Client: The target is an IrrE N-terminal-like domain-containing protein from Corynebacterium: MDLDKLADLIGVRVVETKDLHPSHAGMYIHRRRLILLRAGLDDWNRRSVFAHELAHAYYHDEKHGDPRIENRANRWAAQLLITEDDYRSAELIHGSHPGAIAHELGVNIDVVHTWCDIRIHAGASIPIKYQRES

The starting nanobody, numbered sequentially along its chain, is: EVQLVESGGGLVQPGGSLRLSCAASGRTSSIFATGWFRQAPGKGRELVASILRPGGSTYYPDSVEGRFTISRDNAKRMVYLQMNSLRAEDTAVYYCAALGWLSSTSSAMYWGQGTQVTVSS

Modelled complex:
Amino acid sequence: MDLDKLADLIGVRVVETKDLHPSHAGMYIHRRRLILLRAGLDDWNRRSVFAHELAHAYYHDEKHGDPRIENRANRWAAQLLITEDDYRSAELIHGSHPGAIAHELGVNIDVVHTWCDIRIHAGASIPIKYQRES
Amino acid sequence: EVQLVESGGGLVQPGGSLRLSCAASGRTSSIFATGWFRQAPGKGRELVASILRPGGSTYYPDSVEGRFTISRDNAKRMVYLQMNSLRAEDTAVYYCAALGWLSSTSSAMYWGQGTQVTVSS
């Protein structure tokens, strides 16, 4: 997924900066519809952080530090970055090794873990169901 | 491999309403987001509404918020733009656009041909 095109489509601006709190690789400021990304991230970290902040933009998140909101953002980002077909292709090449799969897919290993966790629960229900669109 | 066809444009008086439709065909399961853009003569293309496939979240710029509503139908092959309280400055060609998957790291943007909306007395 081309994240810059997605940002444009949902009316979000993106700026790279050195002036983020050391504990944050990215931030979303809803009042300005602005994503801040830490300058100098490698391509995989940048891509993973950017998708996470796009989730906050998608949900119009204004609050910070809520674990439920952060988990929702992580799950949304994982489904944005990893398709089932690409995951299965990477798994055929590398086996069930999350680090090698993450390298193949160009994402952080935490994104792979989150995606796999969604798949385990999809056997019982789909975590992002259309019936929750309201 | 996604085709988009807009319809529902036309002439309407100020204060009036109009509903645009966007019919999608082809590989529509790959669509992640759909939006409406408009372009007035001599101006750049402007986003006026978008809707994301997961959860159905919507976005509107301040210029149209409260007046325009984007929605999807049950068939998931139609996206609508309901335009209320229309003003002369809403006159433009309106385009449906979709962002779809090609792979984990690539995507395509698809555009319709556009439909004219004219708000005039």
């Amino acid at each position: 997924m081309d994240l810059d095109k997605l940002a444009d489509l949902i009316g979000v601006r993106v700026v790279e900066t050195k002036d983020l709190h050391p504990s944050h690789a990215g931030m979303y400021i809803h009042r300005r519809r602005l994503i801040l990304l830490r300058a100098g991230l490698d391509d995989w970290n940048r891509r993973s952080v950017f998708a996470h902040e796009l989730a906050h933009a998608y949900y119009h998140d204004e609050k910070h530090g809520d674990p439920r909101i952060e988990n929702r953002a992580n799950r949304w980002a994982a489904q944005l970055l990893i398709t089932e077909d690409d995951y299965r292709s990477a798994e055929l090449i590398h086996g069930s090794h999350p680090g090698a799969i993450a390298h193949e897919l160009g994402v952080n290993i935490d994104v792979v873990h989150t995606w796999c966790d969604i798949r385990i629960h999809a056997g019982a229900s789909i975590p992002i169901k259309y019936q929750r669109e309201s | 491999e996604v085709q988009l066809v807009e319809s529902g444009g036309g002439l309407v008086q100020p204060g009036g309403s109009l509903r645009l439709s966007c019919a999608a065909s082809g590989r529509t399961s790959s669509i992640f987001a759909t939006g409406w853009f408009r372009q007035a003569p001599g101006k750049g293309r402007e986003l006026v509404a978008s809707i994301l496939r997961p959860g159905g979240s919507t976005y509107y710029p301040d210029s149209v918020e409260g007046r325009f509503t984007i929605s999807r139908d049950n068939a998931k092959r139609m996206v609508y733009l309901q335009m209320n309280s229309l003003r002369a400055e809403d006159t433009a060609v309106y385009y449906c656009a979709a962002l779809g998957w090609l792979s984990s790291t690539s995507s395509a943007m698809y555009w319709g041909q556009g439909t004219q909306v004219t708000v005039s007395s």

Consultant: Every structure and effect described here comes from a computed prediction of the interface, not from measurement.

Client: The first step combines p.Pro54Ala in the nanobody's CDR2 loop with p.Thr105Ile and p.Ser106Trp in CDR3. What happens?

Consultant: The starting design has no reliable placement on the target, so its residues have no known partners. The combination is computed to be unfavorable. The variant also fails to settle, despite a more hydrophobic CDR3.

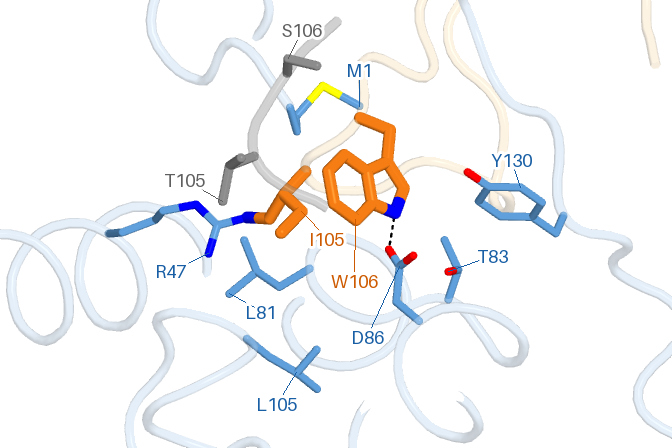
Binder p.Thr105Ile and p.Ser106Trp are shown with target Met1, Arg47, Thr83 and Asp86, with old side chains gray, new ones orange and target residues blue. Each close-up shows one of several predicted models, with close polar atoms joined by dashes; the text follows the consensus of the predictions, so the two can differ.

Client: What about p.Ser107Asn, in CDR3?

Consultant: Against the start, it is computed to be unfavorable. Asparagine is a larger polar residue, but neither side chain has dependable contacts to explain the difference.

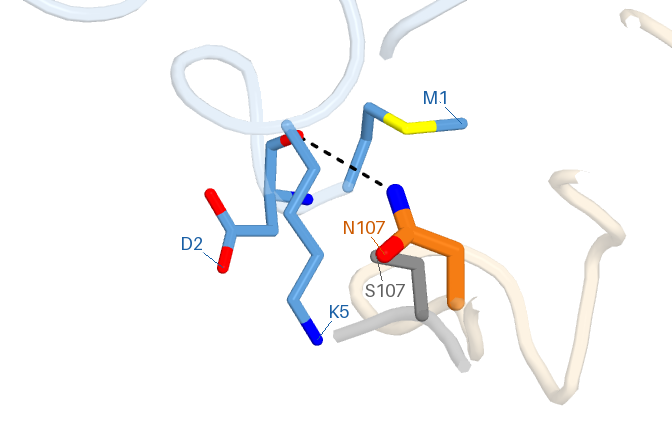
Binder p.Ser107Asn is shown with target Met1, Asp2 and Lys5.

Client: And p.Ala33Lys, in CDR1?

Consultant: Replacing this small side chain with a long, positive one is computed to be unfavorable. The binding mode stays uncertain.

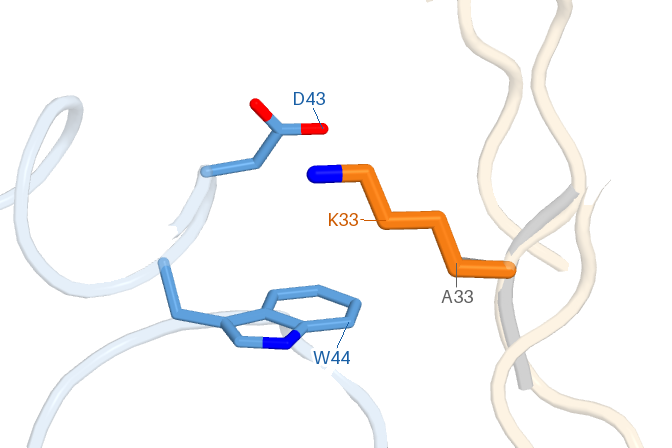
Binder p.Ala33Lys is shown with target Asp43 and Trp44, the old binder overlaid on the new pose.

Client: How does p.Leu99Pro fare, at the base of CDR3?

Consultant: The computed effect is unfavorable. Proline restricts the backbone and removes a hydrogen-bond donor, which might disturb the loop, though no trustworthy complex supports that inference.

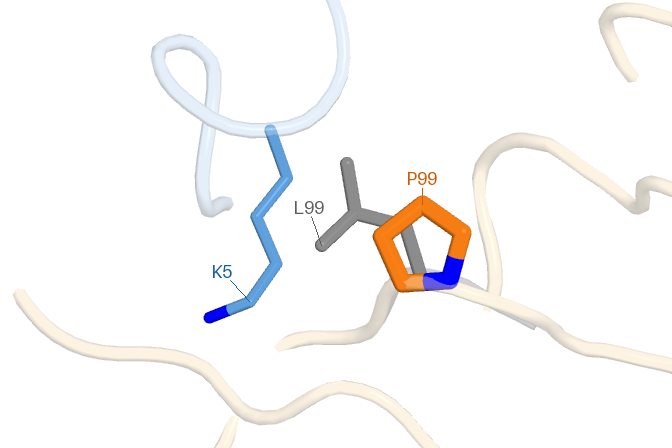
Binder p.Leu99Pro is shown with target Lys5, the old binder overlaid on the new pose.

Client: Next come p.Gly35Leu, p.Gly55Arg and p.Ser103Asn, one in each CDR.

Consultant: Together they are computed to be unfavorable, and the nanobody remains unplaced. Losing glycines can strain tight spots in a fold, but no single substitution can be blamed.

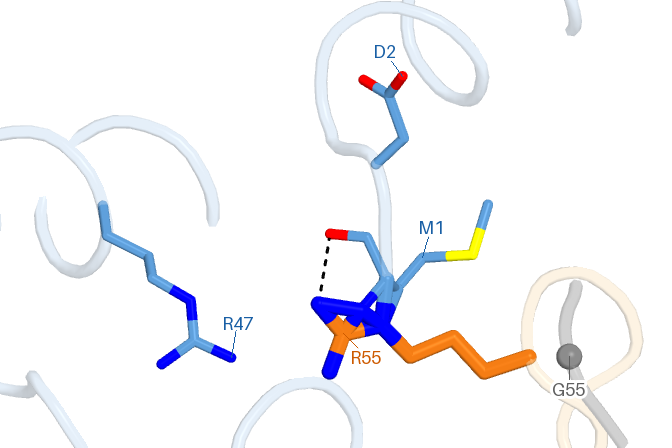
Binder p.Gly55Arg is shown with target Met1, Asp2 and Arg47, the old binder overlaid on the new pose.

Client: What of p.Phe32Met in CDR1, p.Ser57Gly in CDR2 and p.Ser106Asp in CDR3?

Consultant: This set is computed to be neutral, so the start remains the running best. Some contacts do emerge: binder Met32 rests against target Met1, Asp106 grazes that same methionine, and the Gly57 backbone hydrogen-bonds to target Tyr58. They bring no overall gain.

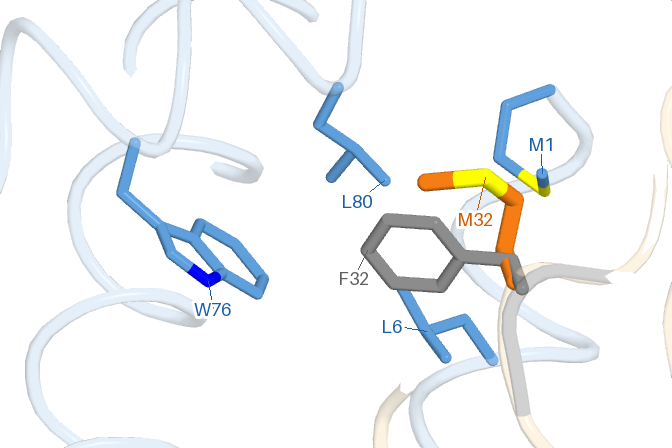
Binder p.Phe32Met is shown with target Met1, Leu6, Trp76 and Leu80.

Client: Suppose the start takes p.Thr34Tyr, p.Tyr59Lys and p.Leu99Lys, across CDR1, CDR2 and CDR3.

Consultant: That is computed to be unfavorable. Two large, uncharged side chains become positive, but without a credible pose the cause stays open.

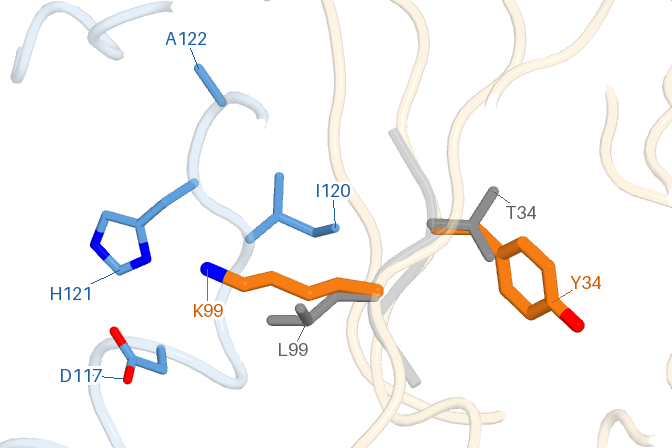
Binder p.Leu99Lys and p.Thr34Tyr are shown with target Asp117, Ile120 and His121, the old binder overlaid on the new pose.

Client: And p.Leu52Trp in CDR2 with p.Ser106Gly in CDR3?

Consultant: The pair is computed to be unfavorable. One adds bulk and the other flexibility, and no clear interface forms.

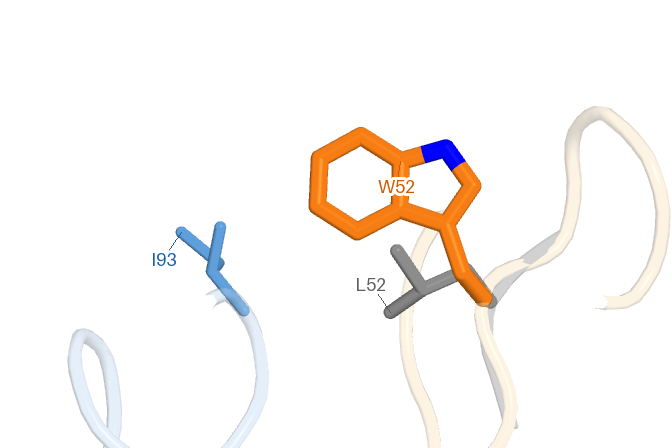
Binder p.Leu52Trp is shown with target Ile93, the old binder overlaid on the new pose.

Client: What do p.Tyr59Glu and p.Ser107Ala do in those same loops?

Consultant: They too are computed to be unfavorable. An aromatic ring gives way to an acid and a serine loses its hydroxyl, with no firm contacts to show which matters.

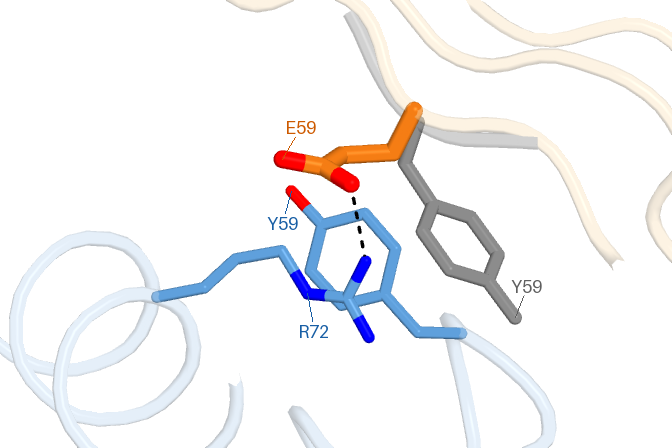
Binder p.Tyr59Glu is shown with the target's own Tyr59 and Arg72, the old binder overlaid on the new pose.

Client: How about p.Ser50Gly, at the start of CDR2, with p.Ser106Thr?

Consultant: Modest as these changes are, their computed effect is unfavorable. The nanobody's position is again unresolved.

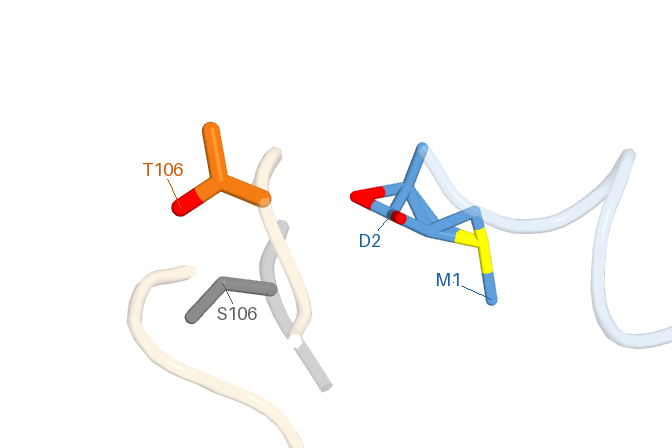
Binder p.Ser106Thr is shown with target Met1 and Asp2.

Client: Then p.Phe32Met returns, with p.Tyr59Phe and CDR3's p.Ser104Ala.

Consultant: Relative to the start, the trio is computed to be unfavorable. Met32 has no dependable partner this time, so its earlier contact seems to depend on the accompanying substitutions.

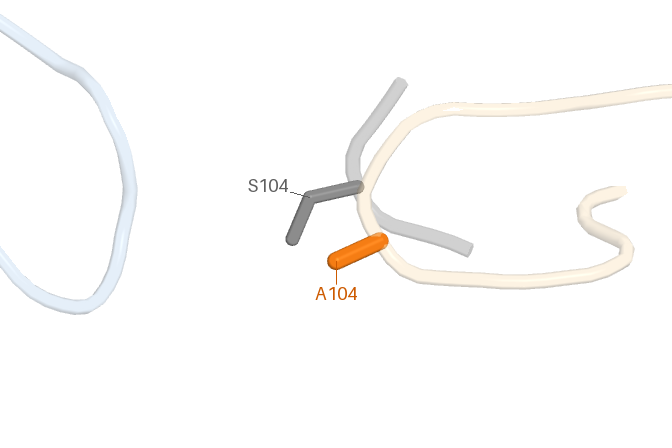
Binder p.Ser104Ala is shown with the old binder overlaid on the new pose and no target residue near enough to draw.

Client: What about p.Trp101Arg, in CDR3?

Consultant: The tryptophan has no established contacts. Exchanging it is computed to be favorable, making this the running best. The nanobody now settles on the target, with Arg101 lying against target Met1 and Thr83 and hydrogen-bonding to the backbone of Gln79 and Leu80. Those two sit near the end of a helix, where carbonyl oxygens often lack partners. Arginine's long reach and positive, donor-rich tip probably suit them better than tryptophan's rigid ring does.

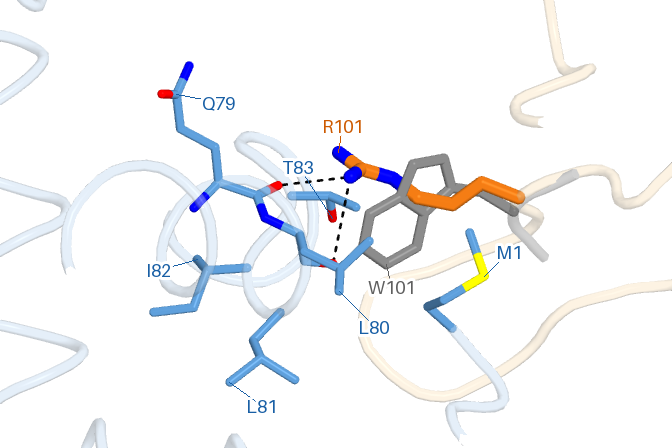
Binder p.Trp101Arg is shown with target Met1, Gln79, Leu80 and Thr83.

Client: With Arg101 kept, what follows from p.Phe32Trp, p.Pro54Tyr and p.Tyr59Leu?

Consultant: In the running best, binder Phe32 nestles against target Met1, Leu6, Trp76 and Leu80. The Pro54 backbone hydrogen-bonds to target Tyr58, while binder Tyr59 covers target Ile10, Gly11 and Arg33. The step is computed to be strongly unfavorable, and the defined pose is lost. Tryptophan may crowd the hydrophobic patch, losing proline may reshape CDR2, or leucine may fail to replace a broad ring. These possibilities cannot be separated.

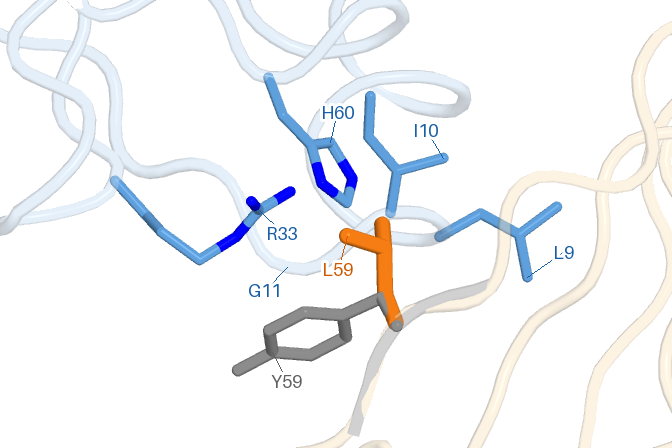
Binder p.Tyr59Leu is shown with target Ile10, Gly11 and Arg33, the variant overlaid on the earlier design's pose.

Client: And p.Phe32Tyr with p.Leu99Tyr?

Consultant: Binder Phe32 occupies the patch just described, and Leu99 touches target Met1 and the helical residues Lys5, Leu6 and Leu9. This pair is computed to be favorable and becomes the running best. Tyr32 retains target Leu6, Trp76 and Leu80. Tyr99 retains Lys5 and Leu6 and hydrogen-bonds to the backbone of target Asp2. Neither touches Met1, Tyr99 does not keep Leu9, and binder Ser104 loses its backbone hydrogen bond with Met1. Tyrosine may suit the polar rim of a hydrophobic patch, but the gain belongs to the pair.

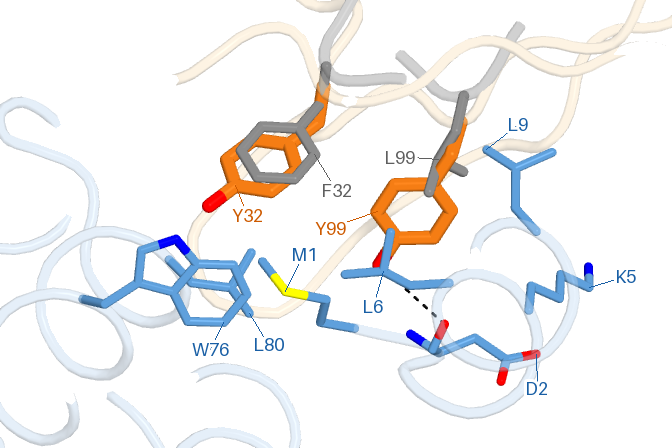
Binder p.Leu99Tyr and p.Phe32Tyr are shown with target Asp2, Lys5, Leu6, Trp76 and Leu80.

Client: What does p.Ser57Gly do by itself on that design?

Consultant: Binder Ser57 sits against target Tyr58 and hydrogen-bonds to its backbone. Removing the side chain is computed to be highly unfavorable, leaving no reliable pose, so serine stays. Its hydroxyl probably anchors CDR2, and glycine may also loosen the loop. The earlier neutral step with Gly57 had other substitutions and began from a design with no established anchor to lose.

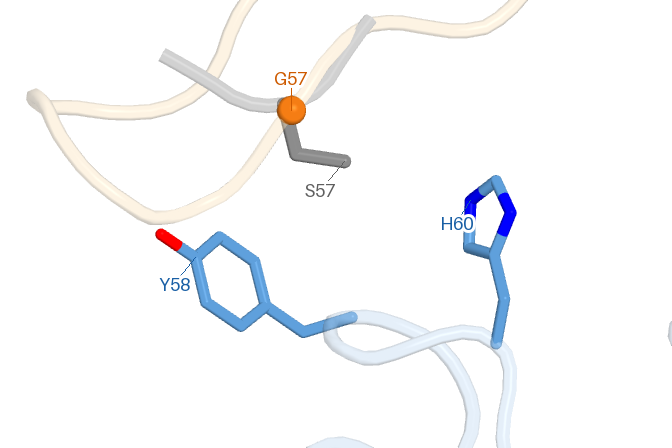
Binder p.Ser57Gly is shown with target Tyr58 and His60, the variant overlaid on the earlier design's pose.

Client: What about p.Leu52Ile, p.Tyr99Leu and CDR3's p.Ala108Glu?

Consultant: Binder Leu52 contacts target Ile10 and Tyr58. Tyr99 has its Lys5 and Leu6 contacts and Asp2 hydrogen bond, while Ala108 has no consistent partner. By a large margin, the combination is computed to be favorable.

Ile52 keeps the same partners, and Glu108 has no lasting target contact. Leu99 gives up the Asp2 bond but again spans target Met1, Lys5, Leu6 and Leu9. Met1 also gains contact with binder Tyr32 and backbone-to-backbone hydrogen bonds with Ser103 and Ser104. Meanwhile, Tyr32 leaves target Trp76, and binder Met109 leaves target Leu9. A snugger fit around the target's N-terminus may explain the gain, although no substitution is isolated.

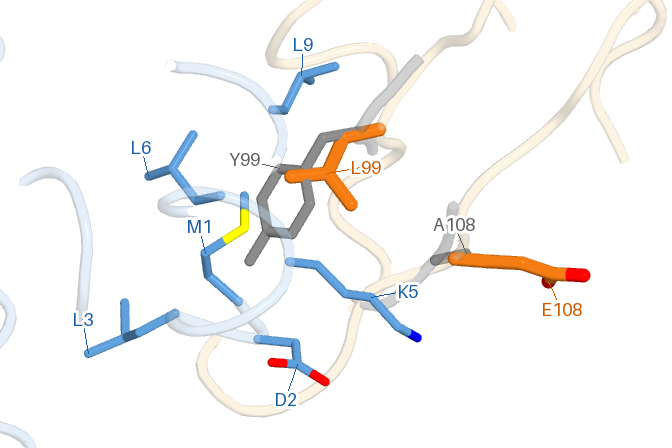
Binder p.Tyr99Leu and p.Ala108Glu are shown with target Met1, Asp2, Lys5, Leu6 and Leu9.

Client: Which design is best overall?

Consultant: That last one, carrying p.Phe32Tyr, p.Leu52Ile, p.Trp101Arg and p.Ala108Glu. It is computed to be far more favorable than the start, with moderate confidence in its interface.

Its sequence is: EVQLVESGGGLVQPGGSLRLSCAASGRTSSIYATGWFRQAPGKGRELVASIIRPGGSTYYPDSVEGRFTISRDNAKRMVYLQMNSLRAEDTAVYYCAALGRLSSTSSEMYWGQGTQVTVSS

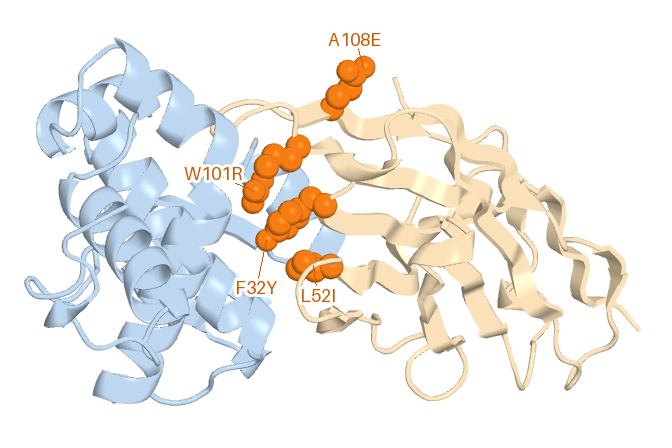
The whole final complex is shown with the target pale blue, the binder pale orange and side chains differing from the start as orange spheres.

Client: What does this target want from a binder?

Consultant: The predictions favor hydrophobic cover for the target's Met1 and first helix. Binder Tyr32 and Leu99 share Met1 and Leu6, Ala33 and framework Phe37 and Leu47 meet Leu9, and Ile52 and Tyr59 meet Ile10.

Around that core, they favor hydrogen bonds to the target's backbone. The clearest evidence supports arginine at binder position 101, reaching Gln79 and Leu80, and serine at 57, reaching Tyr58. Binder Ser50 bonds to the backbone of Leu9, Ser103 and Ser104 to that of Met1, and Ser107 to that of Asp2. Ser104 also engages target Arg47, Thr83 and Asp86.

They argue against tryptophan at binder position 101 and glycine at 57 and, on the unsettled starting design, lysine at 33, proline at 99 and asparagine at 107. Keeping binder Tyr59 looks prudent, though it is only ever replaced alongside other residues.